# Edits to a minibinder against a WXG100 family protein

The target is a WXG100 family type VII secretion target from Streptosporangiales.

Target sequence: MDDQLVPNPRHARLKNLLAEAEDRAHEVRTAYRDALTAMRSQTVWTGPTAEKWADELEEQHRRLVRLAQRVVDAIEVELHRHPAMVTRSEADAARRELAGRI

Starting binder: QLKKKYEDLLKFLIKDVEEMQKLNDEIKERFEKFMKYINKSPSKKKKNEERRFLENIAEKLDKQEEELEEMKEELEEELELDKE

Computed backbone of the complex, before any changes:
Amino acid sequence: MDDQLVPNPRHARLKNLLAEAEDRAHEVRTAYRDALTAMRSQTVWTGPTAEKWADELEEQHRRLVRLAQRVVDAIEVELHRHPAMVTRSEADAARRELAGRI
Amino acid sequence: QLKKKYEDLLKFLIKDVEEMQKLNDEIKERFEKFMKYINKSPSKKKKNEERRFLENIAEKLDKQEEELEEMKEELEEELELDKE
């Protein structure tokens, strides 16, 4: 009976957090794609000023993408430190450690 | 302790999200300055096209700001659950 494995509450919460972070990272990666494409096409405005703003937007977008990926990666590292299935005793301990609001 | 390591991770992630919020604010500020530049253009037709393009970008920046705030709130809620 106590050899039965149940879901690990800490793993489950990290998995949910990872899913949210991956959704946000996807939005960050795609958020300015159309804007950058339009700026580079020069169909809306042209010249050195337009090129400068496109370059600056692209640089800042790349920094945002790097930060979003770092968040995802950090959560993934922590997730892999916690097995998905644990004993009931271990799950009960994890719930108490997670501030007992369960 | 595992609880302390988890709390440190959450605090680190919150700082990264705050940095992303700061970068998003900087992008919004640059587009506002570019809007002032566009408003000085003598061509009304070109000005309207550029204004619509920048308004679309501003909508995406506002959506991104909302999503980053939601992510931060989720991390802060997770951190509050660990403090007890």
């Amino acid at each position: 009976m106590d050899d039965q494995l149940v879901p690990n509450p800490r793993h489950a919460r990290l998995k949910n957090l990872l899913a949210e972070a991956e959704d946000r990272a996807h939005e960050v990666r795609t958020a300015y794609r159309d804007a950058l494409t339009a700026m580079r096409s020069q169909t809306v405005w042209t010249g050195p000023t337009a090129e400068k703003w496109a370059d600056e937007l692209e640089e800042q977008h790349r920094r945002l993408v790097r930060l979003a990926q770092r968040v995802v990666d950090a959560i993934e590292v922590e997730l892999h430190r916690h097995p998905a299935m644990v004993t009931r005793s271990e799950a009960d301990a994890a719930r108490r450690e997670l501030a007992g609001r369960i | 302790q595992l609880k302390k390591k988890y709390e440190d991770l959450l605090k680190f992630l919150i700082k990264d999200v705050e940095e992303m919020q700061k970068l998003n604010d900087e992008i919004k500020e640059r587009f506002e300055k570019f809007m002032k530049y566009i408003n000085k253009s003598p061509s009304k037709k070109k000005k309207n096209e550029e204004r619509r393009f920048l308004e679309n970008i501003a909508e995406k920046l506002d959506k991104q700001e909302e999503e980053l705030e939601e992510m931060k709130e989720e991390l802060e809620e997770e951190l509050e659950l660990d403090k007890e």

None of these binders has been made or assayed, so all structures and effects on binding are predictions.

## Round 1: glutamate 74 to leucine

Changing glutamate 74 to leucine in the binder's second helix raises predicted affinity. The glutamate lies against the target's Glu20, placing like charges close together. Leucine keeps the contact with Glu20 and also packs against target Leu17, so the gain probably reflects both relief of repulsion and added nonpolar contact. This design becomes the incumbent, the best so far and the basis for further edits.

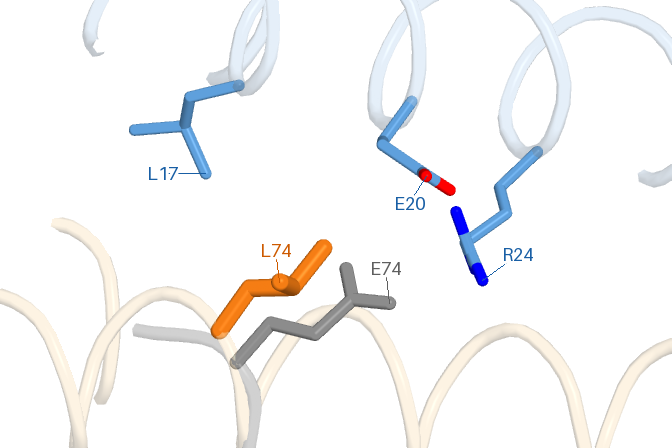
Glutamate 74 to leucine near target Leu17, Glu20 and Arg24, with the old side chain in gray, the new one in orange and target residues in blue. Each close-up shows one of several predicted models, with close polar atoms joined by dashes; the description keeps to bonds found in a majority of the models.

## Round 2: leucine 81 to valine

With leucine 81 to valine, near the end of the second helix, the design is level with the incumbent by the score. Leucine only grazes the target's Arg13, Glu97 and Leu98, and the shorter valine makes no lasting contact. There appears to be little here to lose, and the incumbent stays.

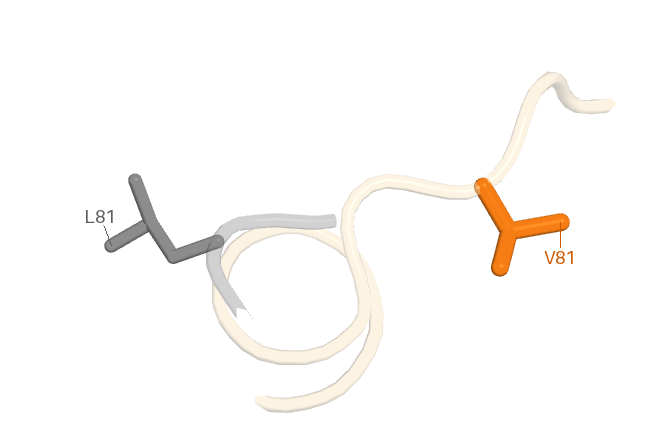
Leucine 81 to valine, with the old binder laid onto the new pose and no target residue near enough to draw.

## Round 3: glutamate 50 to arginine

The modelled interface improves with glutamate 50 to arginine in the second helix. Glutamate rests against Val44 in a target loop. Arginine retains that contact, donates a hydrogen bond to the Val44 backbone and packs against neighboring Trp45, which binder Ile38 now also contacts. A long side chain ending in hydrogen-bond donors seems well suited to this loop, which offers both backbone and nonpolar surface. Arg50 joins Leu74 in the incumbent.

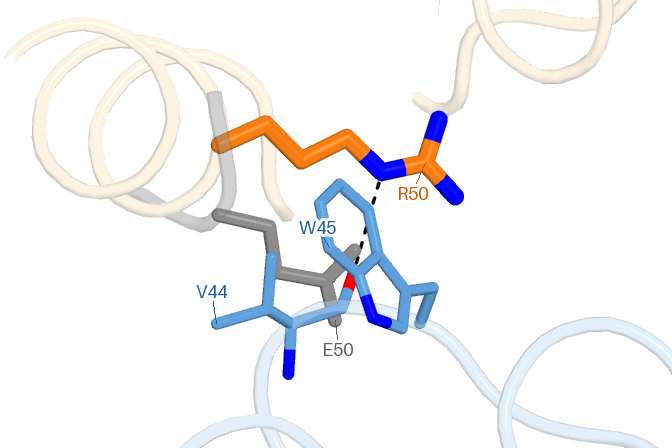
Glutamate 50 to arginine beside target Val44 and Trp45, with the old binder laid onto the new pose.

## Round 4: leucine 81 to lysine and glutamate 84 to glutamine

Pairing leucine 81 to lysine with glutamate 84 to glutamine leaves predicted affinity about the same. In the incumbent, Leu81 packs against target Arg13 and the terminal Glu84 against target Gly100. Lysine merely brushes Arg13 and Leu98, and glutamine skims target residues 98 to 100. Loosening these contacts has no evident net cost, and neither edit is kept.

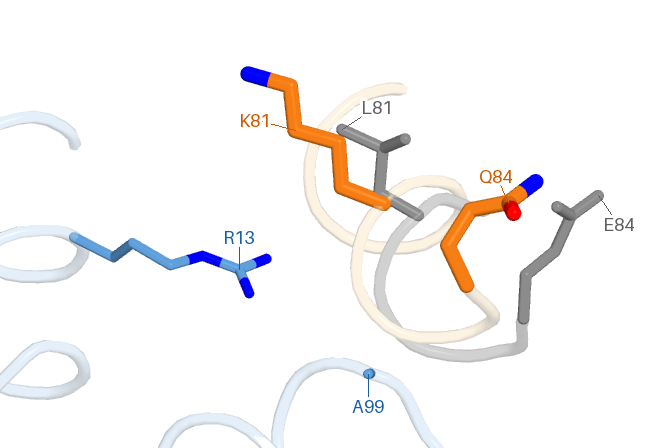
Leucine 81 to lysine and glutamate 84 to glutamine near target Arg13 and Ala99, with the old binder laid onto the new pose.

## Round 5: glutamine 64 to tryptophan

Glutamine 64 to tryptophan, midway along the second helix, comes out far behind in the prediction. Glutamine hydrogen-bonds to the backbone of target Glu27 and lies against Val28 and Ala31. Tryptophan keeps the packing and extends it to Tyr32, but gives up the hydrogen bond. Binder Glu26 also loses its bond to target Gln60. The likely explanation is that a bulky ring cannot replace a well-placed amide and disturbs the surrounding fit. The edit is discarded.

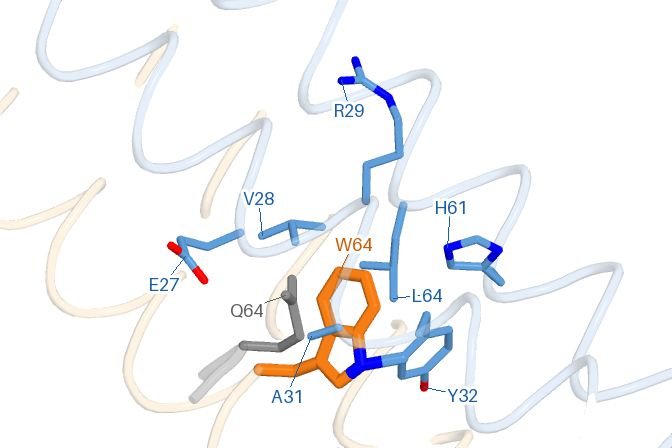
Glutamine 64 to tryptophan among target residues including Glu27, Val28, Ala31 and Tyr32.

## Round 6: lysine 5 to asparagine and lysine 60 to threonine

Together, lysine 5 to asparagine and lysine 60 to threonine give a much better predicted binder. Position 5, in the first helix, has no steady contact with the target in either form. At position 60, in the second helix, lysine makes only glancing contact with target Ala31 and Tyr32, whereas threonine settles against both. Binder Ile57 shifts from target Ala35 to Tyr32, and binder Met20 gains contact with target Val28.

Compact threonine may fit this surface more closely than a long, charged lysine. The edits are not tested separately, however, so the gain belongs to the pair. Both enter the incumbent.

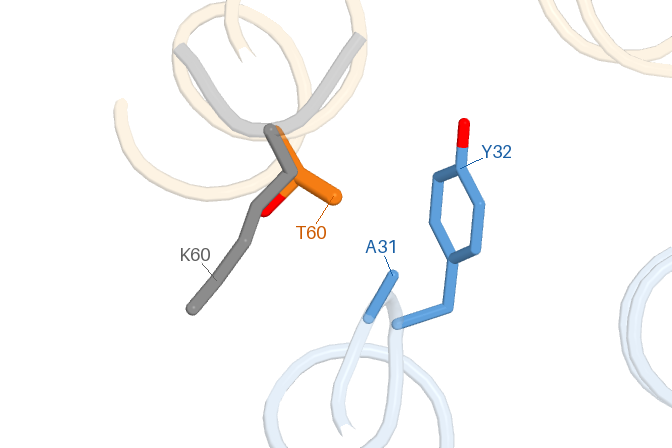
Lysine 60 to threonine beside target Ala31 and Tyr32.

## Round 7: glutamate 32 to lysine and glutamate 84 to serine

The combination of glutamate 32 to lysine and glutamate 84 to serine ties with the incumbent in the prediction. Position 32, in the first helix, engages the target with neither charge. Ser84, like the glutamate before it, has only slight contact with target Gly100 and Arg101. Binder Lys46 loses its hydrogen bond to the target's Gln42 backbone without apparent penalty. The incumbent is unchanged.

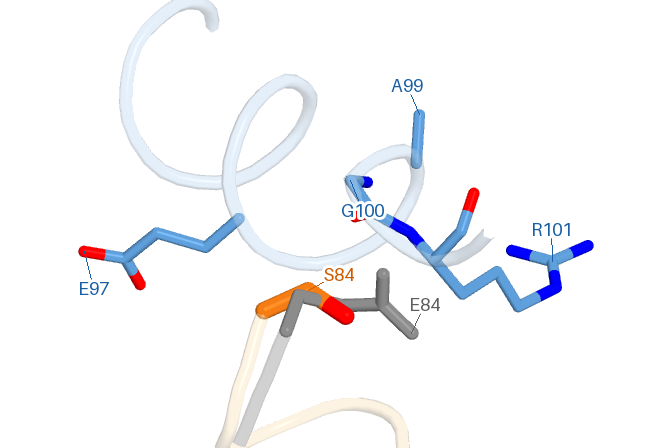
Glutamate 84 to serine near target Glu97, Ala99, Gly100 and Arg101.

## Round 8: glutamate 49 to isoleucine

Predicted affinity holds steady with glutamate 49 to isoleucine in the second helix. Isoleucine turns a marginal contact with target Val44 into nonpolar packing. Meanwhile, binder Lys46 loses its contacts with target Gln42 and Thr43, and binder Phe34 leaves target Thr49. The gains and losses may cancel, and the edit is not adopted.

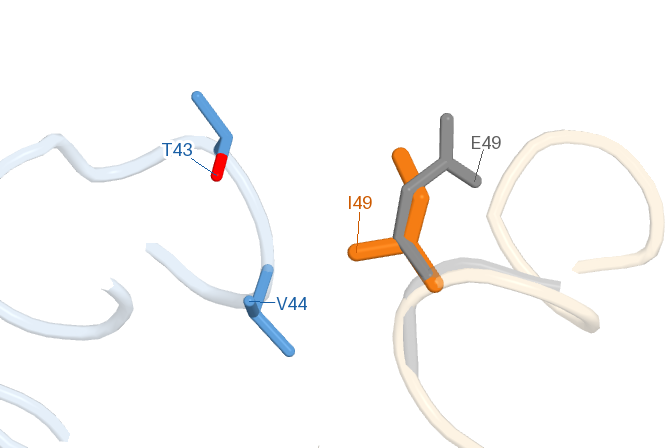
Glutamate 49 to isoleucine beside target Thr43 and Val44.

## Round 9: tyrosine 6 to leucine

Tyrosine 6 to leucine, early in the first helix, is neither superior nor inferior by the score. Tyrosine lies against the target's Leu14 and Glu78, while leucine reaches only Glu78. The ring's contact with Leu14 therefore seems dispensable. The incumbent retains Tyr6.

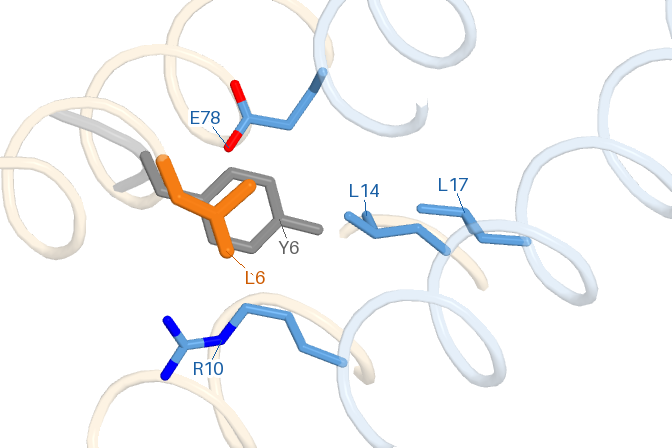
Tyrosine 6 to leucine near target Arg10, Leu14, Leu17 and Glu78.

## Round 10: threonine 60 to phenylalanine

The modelled interface deteriorates sharply with threonine 60 to phenylalanine. The ring keeps threonine's contacts with target Ala31 and Tyr32 and reaches further, to Ala35 and Leu57. The binder's first helix, however, loses hydrogen bonds from Asn24 to target Tyr32 and from Glu26 to target Gln60, along with the packing of Met20 against target Val28. Phenylalanine probably takes up too much room and unseats that helix. This reading agrees with round 6, where the design with the smaller residue comes out ahead. Thr60 stays.

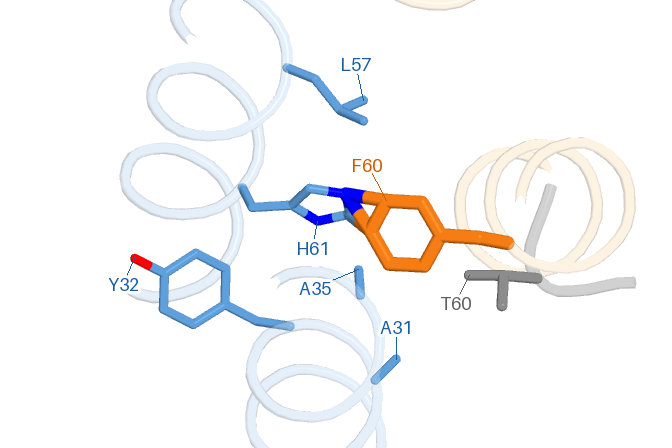
Threonine 60 to phenylalanine among target Ala31, Tyr32, Ala35, Leu57 and His61.

## Round 11: aspartate 82 to alanine

Aspartate 82 to alanine, at the end of the second helix, makes no clear difference to predicted affinity. Aspartate forms a salt bridge with target Arg10, whereas alanine has no stable partner. A new bridge from binder Glu80 to target Arg101 may compensate. The bond from binder Glu26 to target Gln60 also disappears, suggesting that its loss alone does not explain rounds 5 and 10. The edit is set aside.

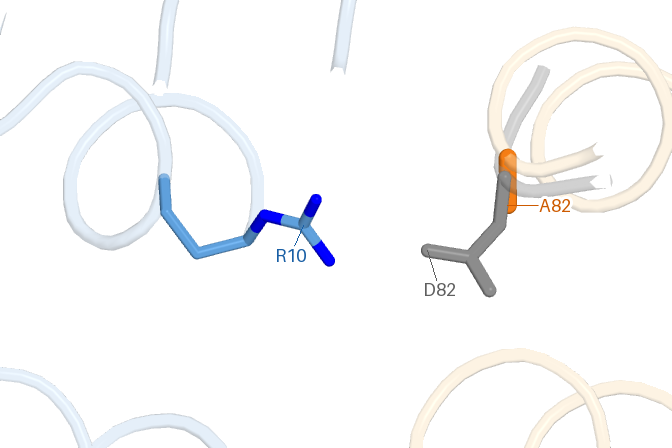
Aspartate 82 to alanine near target Arg10.

## Round 12: glutamate 67 to lysine

Glutamate 67 to lysine, in the second helix, yields an essentially equivalent predicted binder. Glutamate forms a salt bridge with target Arg24 but also sits near the like-charged target Glu27. Lysine still lies against Glu27, removing the repulsion while forfeiting the bridge. With target charges of both signs nearby, the reversal plausibly gains as much as it loses. Glu67 remains in the incumbent.

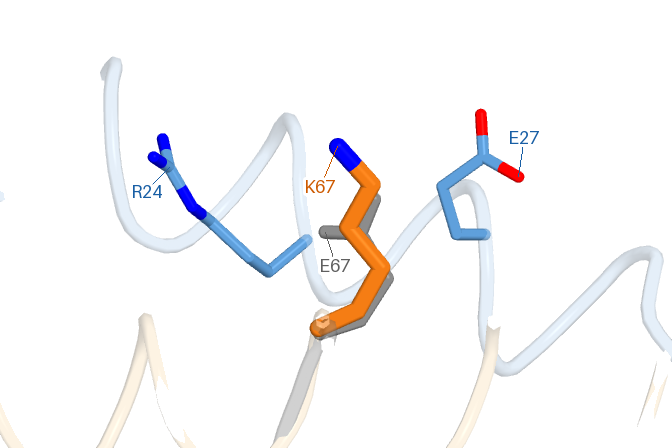
Glutamate 67 to lysine near target Arg24 and Glu27.

## Round 13: isoleucine 27 to serine and glutamine 64 to arginine

Predicted affinity falls when isoleucine 27 to serine is combined with glutamine 64 to arginine. Ile27, in the first helix, packs against target Tyr32, Leu57 and Gln60, and serine offers only a hydrogen bond to Gln60 in exchange. Arg64 contacts target Leu64, abandoning glutamine's bond to the Glu27 backbone and its packing against Ala31 and Tyr32. As in round 10, binder Met20, Asn24 and Glu26 lose contacts.

Either edit could be responsible, although both larger replacements for Gln64 lose the same backbone bond and appear in poorer designs. Neither edit is carried forward.

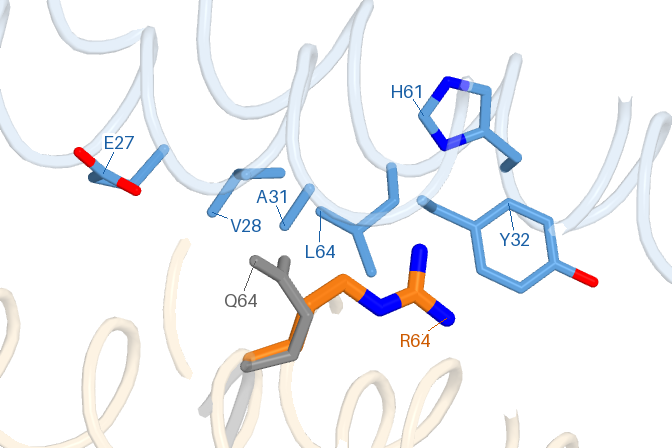
Glutamine 64 to arginine among target residues including Glu27, Ala31, Tyr32 and Leu64.

## Round 14: phenylalanine 31 to arginine

Phenylalanine 31 to arginine, in the first helix, is on a par with the incumbent by the score. Phenylalanine packs against target Trp53, which arginine scarcely reaches. Binder Arg30 and Leu54 gain packing against Trp53 and may make up for the missing ring, although Arg30 loses its backbone hydrogen bond to that residue. The incumbent stands.

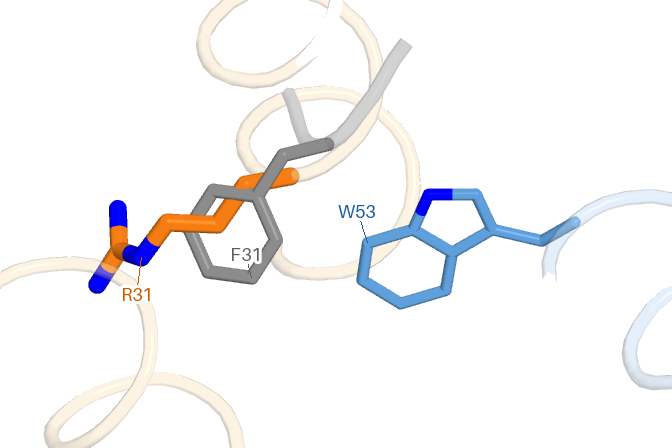
Phenylalanine 31 to arginine beside target Trp53.

## Round 15: glutamate 84 to proline

The modelled interface is no better or worse with glutamate 84 to proline. Glutamate brushes target Ala99, Gly100 and Arg101, and proline only Gly100. Together with the glutamine and serine variants, this suggests that the binder's terminal residue contributes little. The edit is not kept.

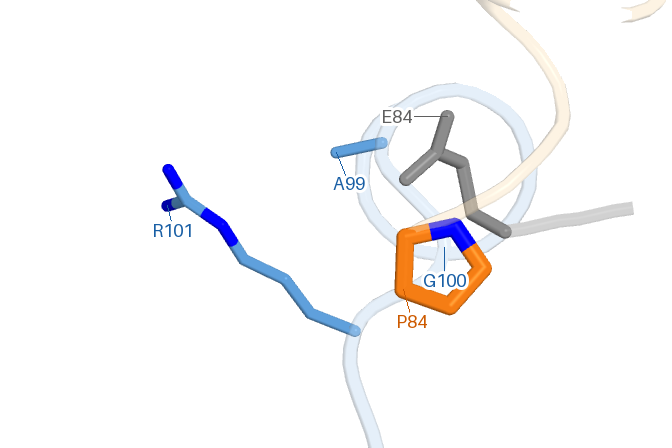
Glutamate 84 to proline near target Ala99, Gly100 and Arg101.

## Round 16: phenylalanine 12 to leucine

Phenylalanine 12 to leucine, in the first helix, leaves predicted affinity effectively unchanged. The ring only grazes target Arg70, and leucine makes no persistent contact, so the position appears peripheral. The incumbent keeps Phe12.

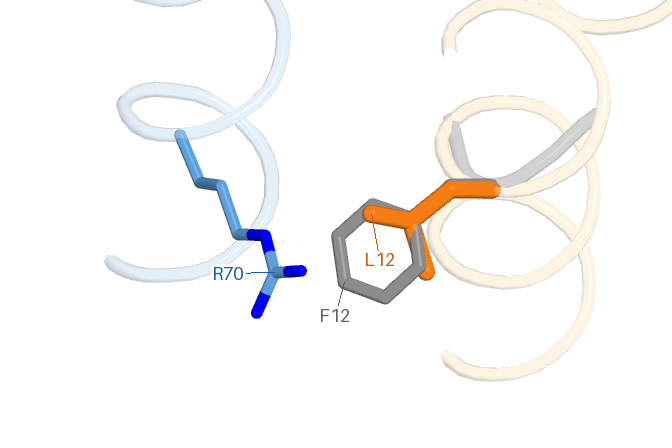
Phenylalanine 12 to leucine near target Arg70.

## The resulting design

The best design comes from round 6 and carries Asn5, Arg50, Thr60 and Leu74. It is far ahead of the starting binder in the prediction, and its interface is modelled with confidence.

Final binder: QLKKNYEDLLKFLIKDVEEMQKLNDEIKERFEKFMKYINKSPSKKKKNERRRFLENIAETLDKQEEELEEMKELLEEELELDKE

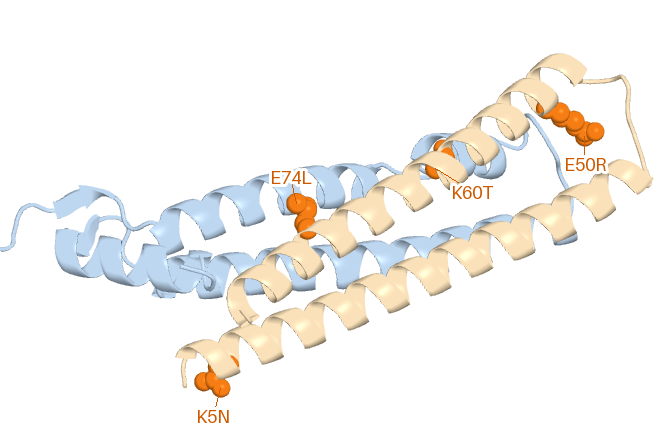
The final complex, with the target in pale blue, the binder in pale orange and side chains that differ from the start as orange spheres.

## What the predictions favor against this target

The predictions favor a close fit around the target's Ala31 and Tyr32. The best design places a compact threonine at binder position 60, a glutamine at 64 that bonds to the target's Glu27 backbone, and a nonpolar isoleucine at 27, though the last is changed only as part of a pair. Large aromatic residues at 60 or 64 are best avoided, since they are strongly disfavored even when they touch more of the target.

On either side of this region, the predictions prefer leucine to an acid at binder position 74, facing target Leu17 and Glu20. They also prefer arginine at 50, where it can bond to the target's Val44 backbone and pack against Trp45.

Binder Leu13, Met20, Leu23, Phe34, Phe53 and Ile57 supply much of the remaining modelled packing, but no round tests them. The substitutions tried at binder positions 6, 12, 31, 32, 49, 67, 81, 82 and 84 have little predicted effect, so those sites appear to offer more freedom.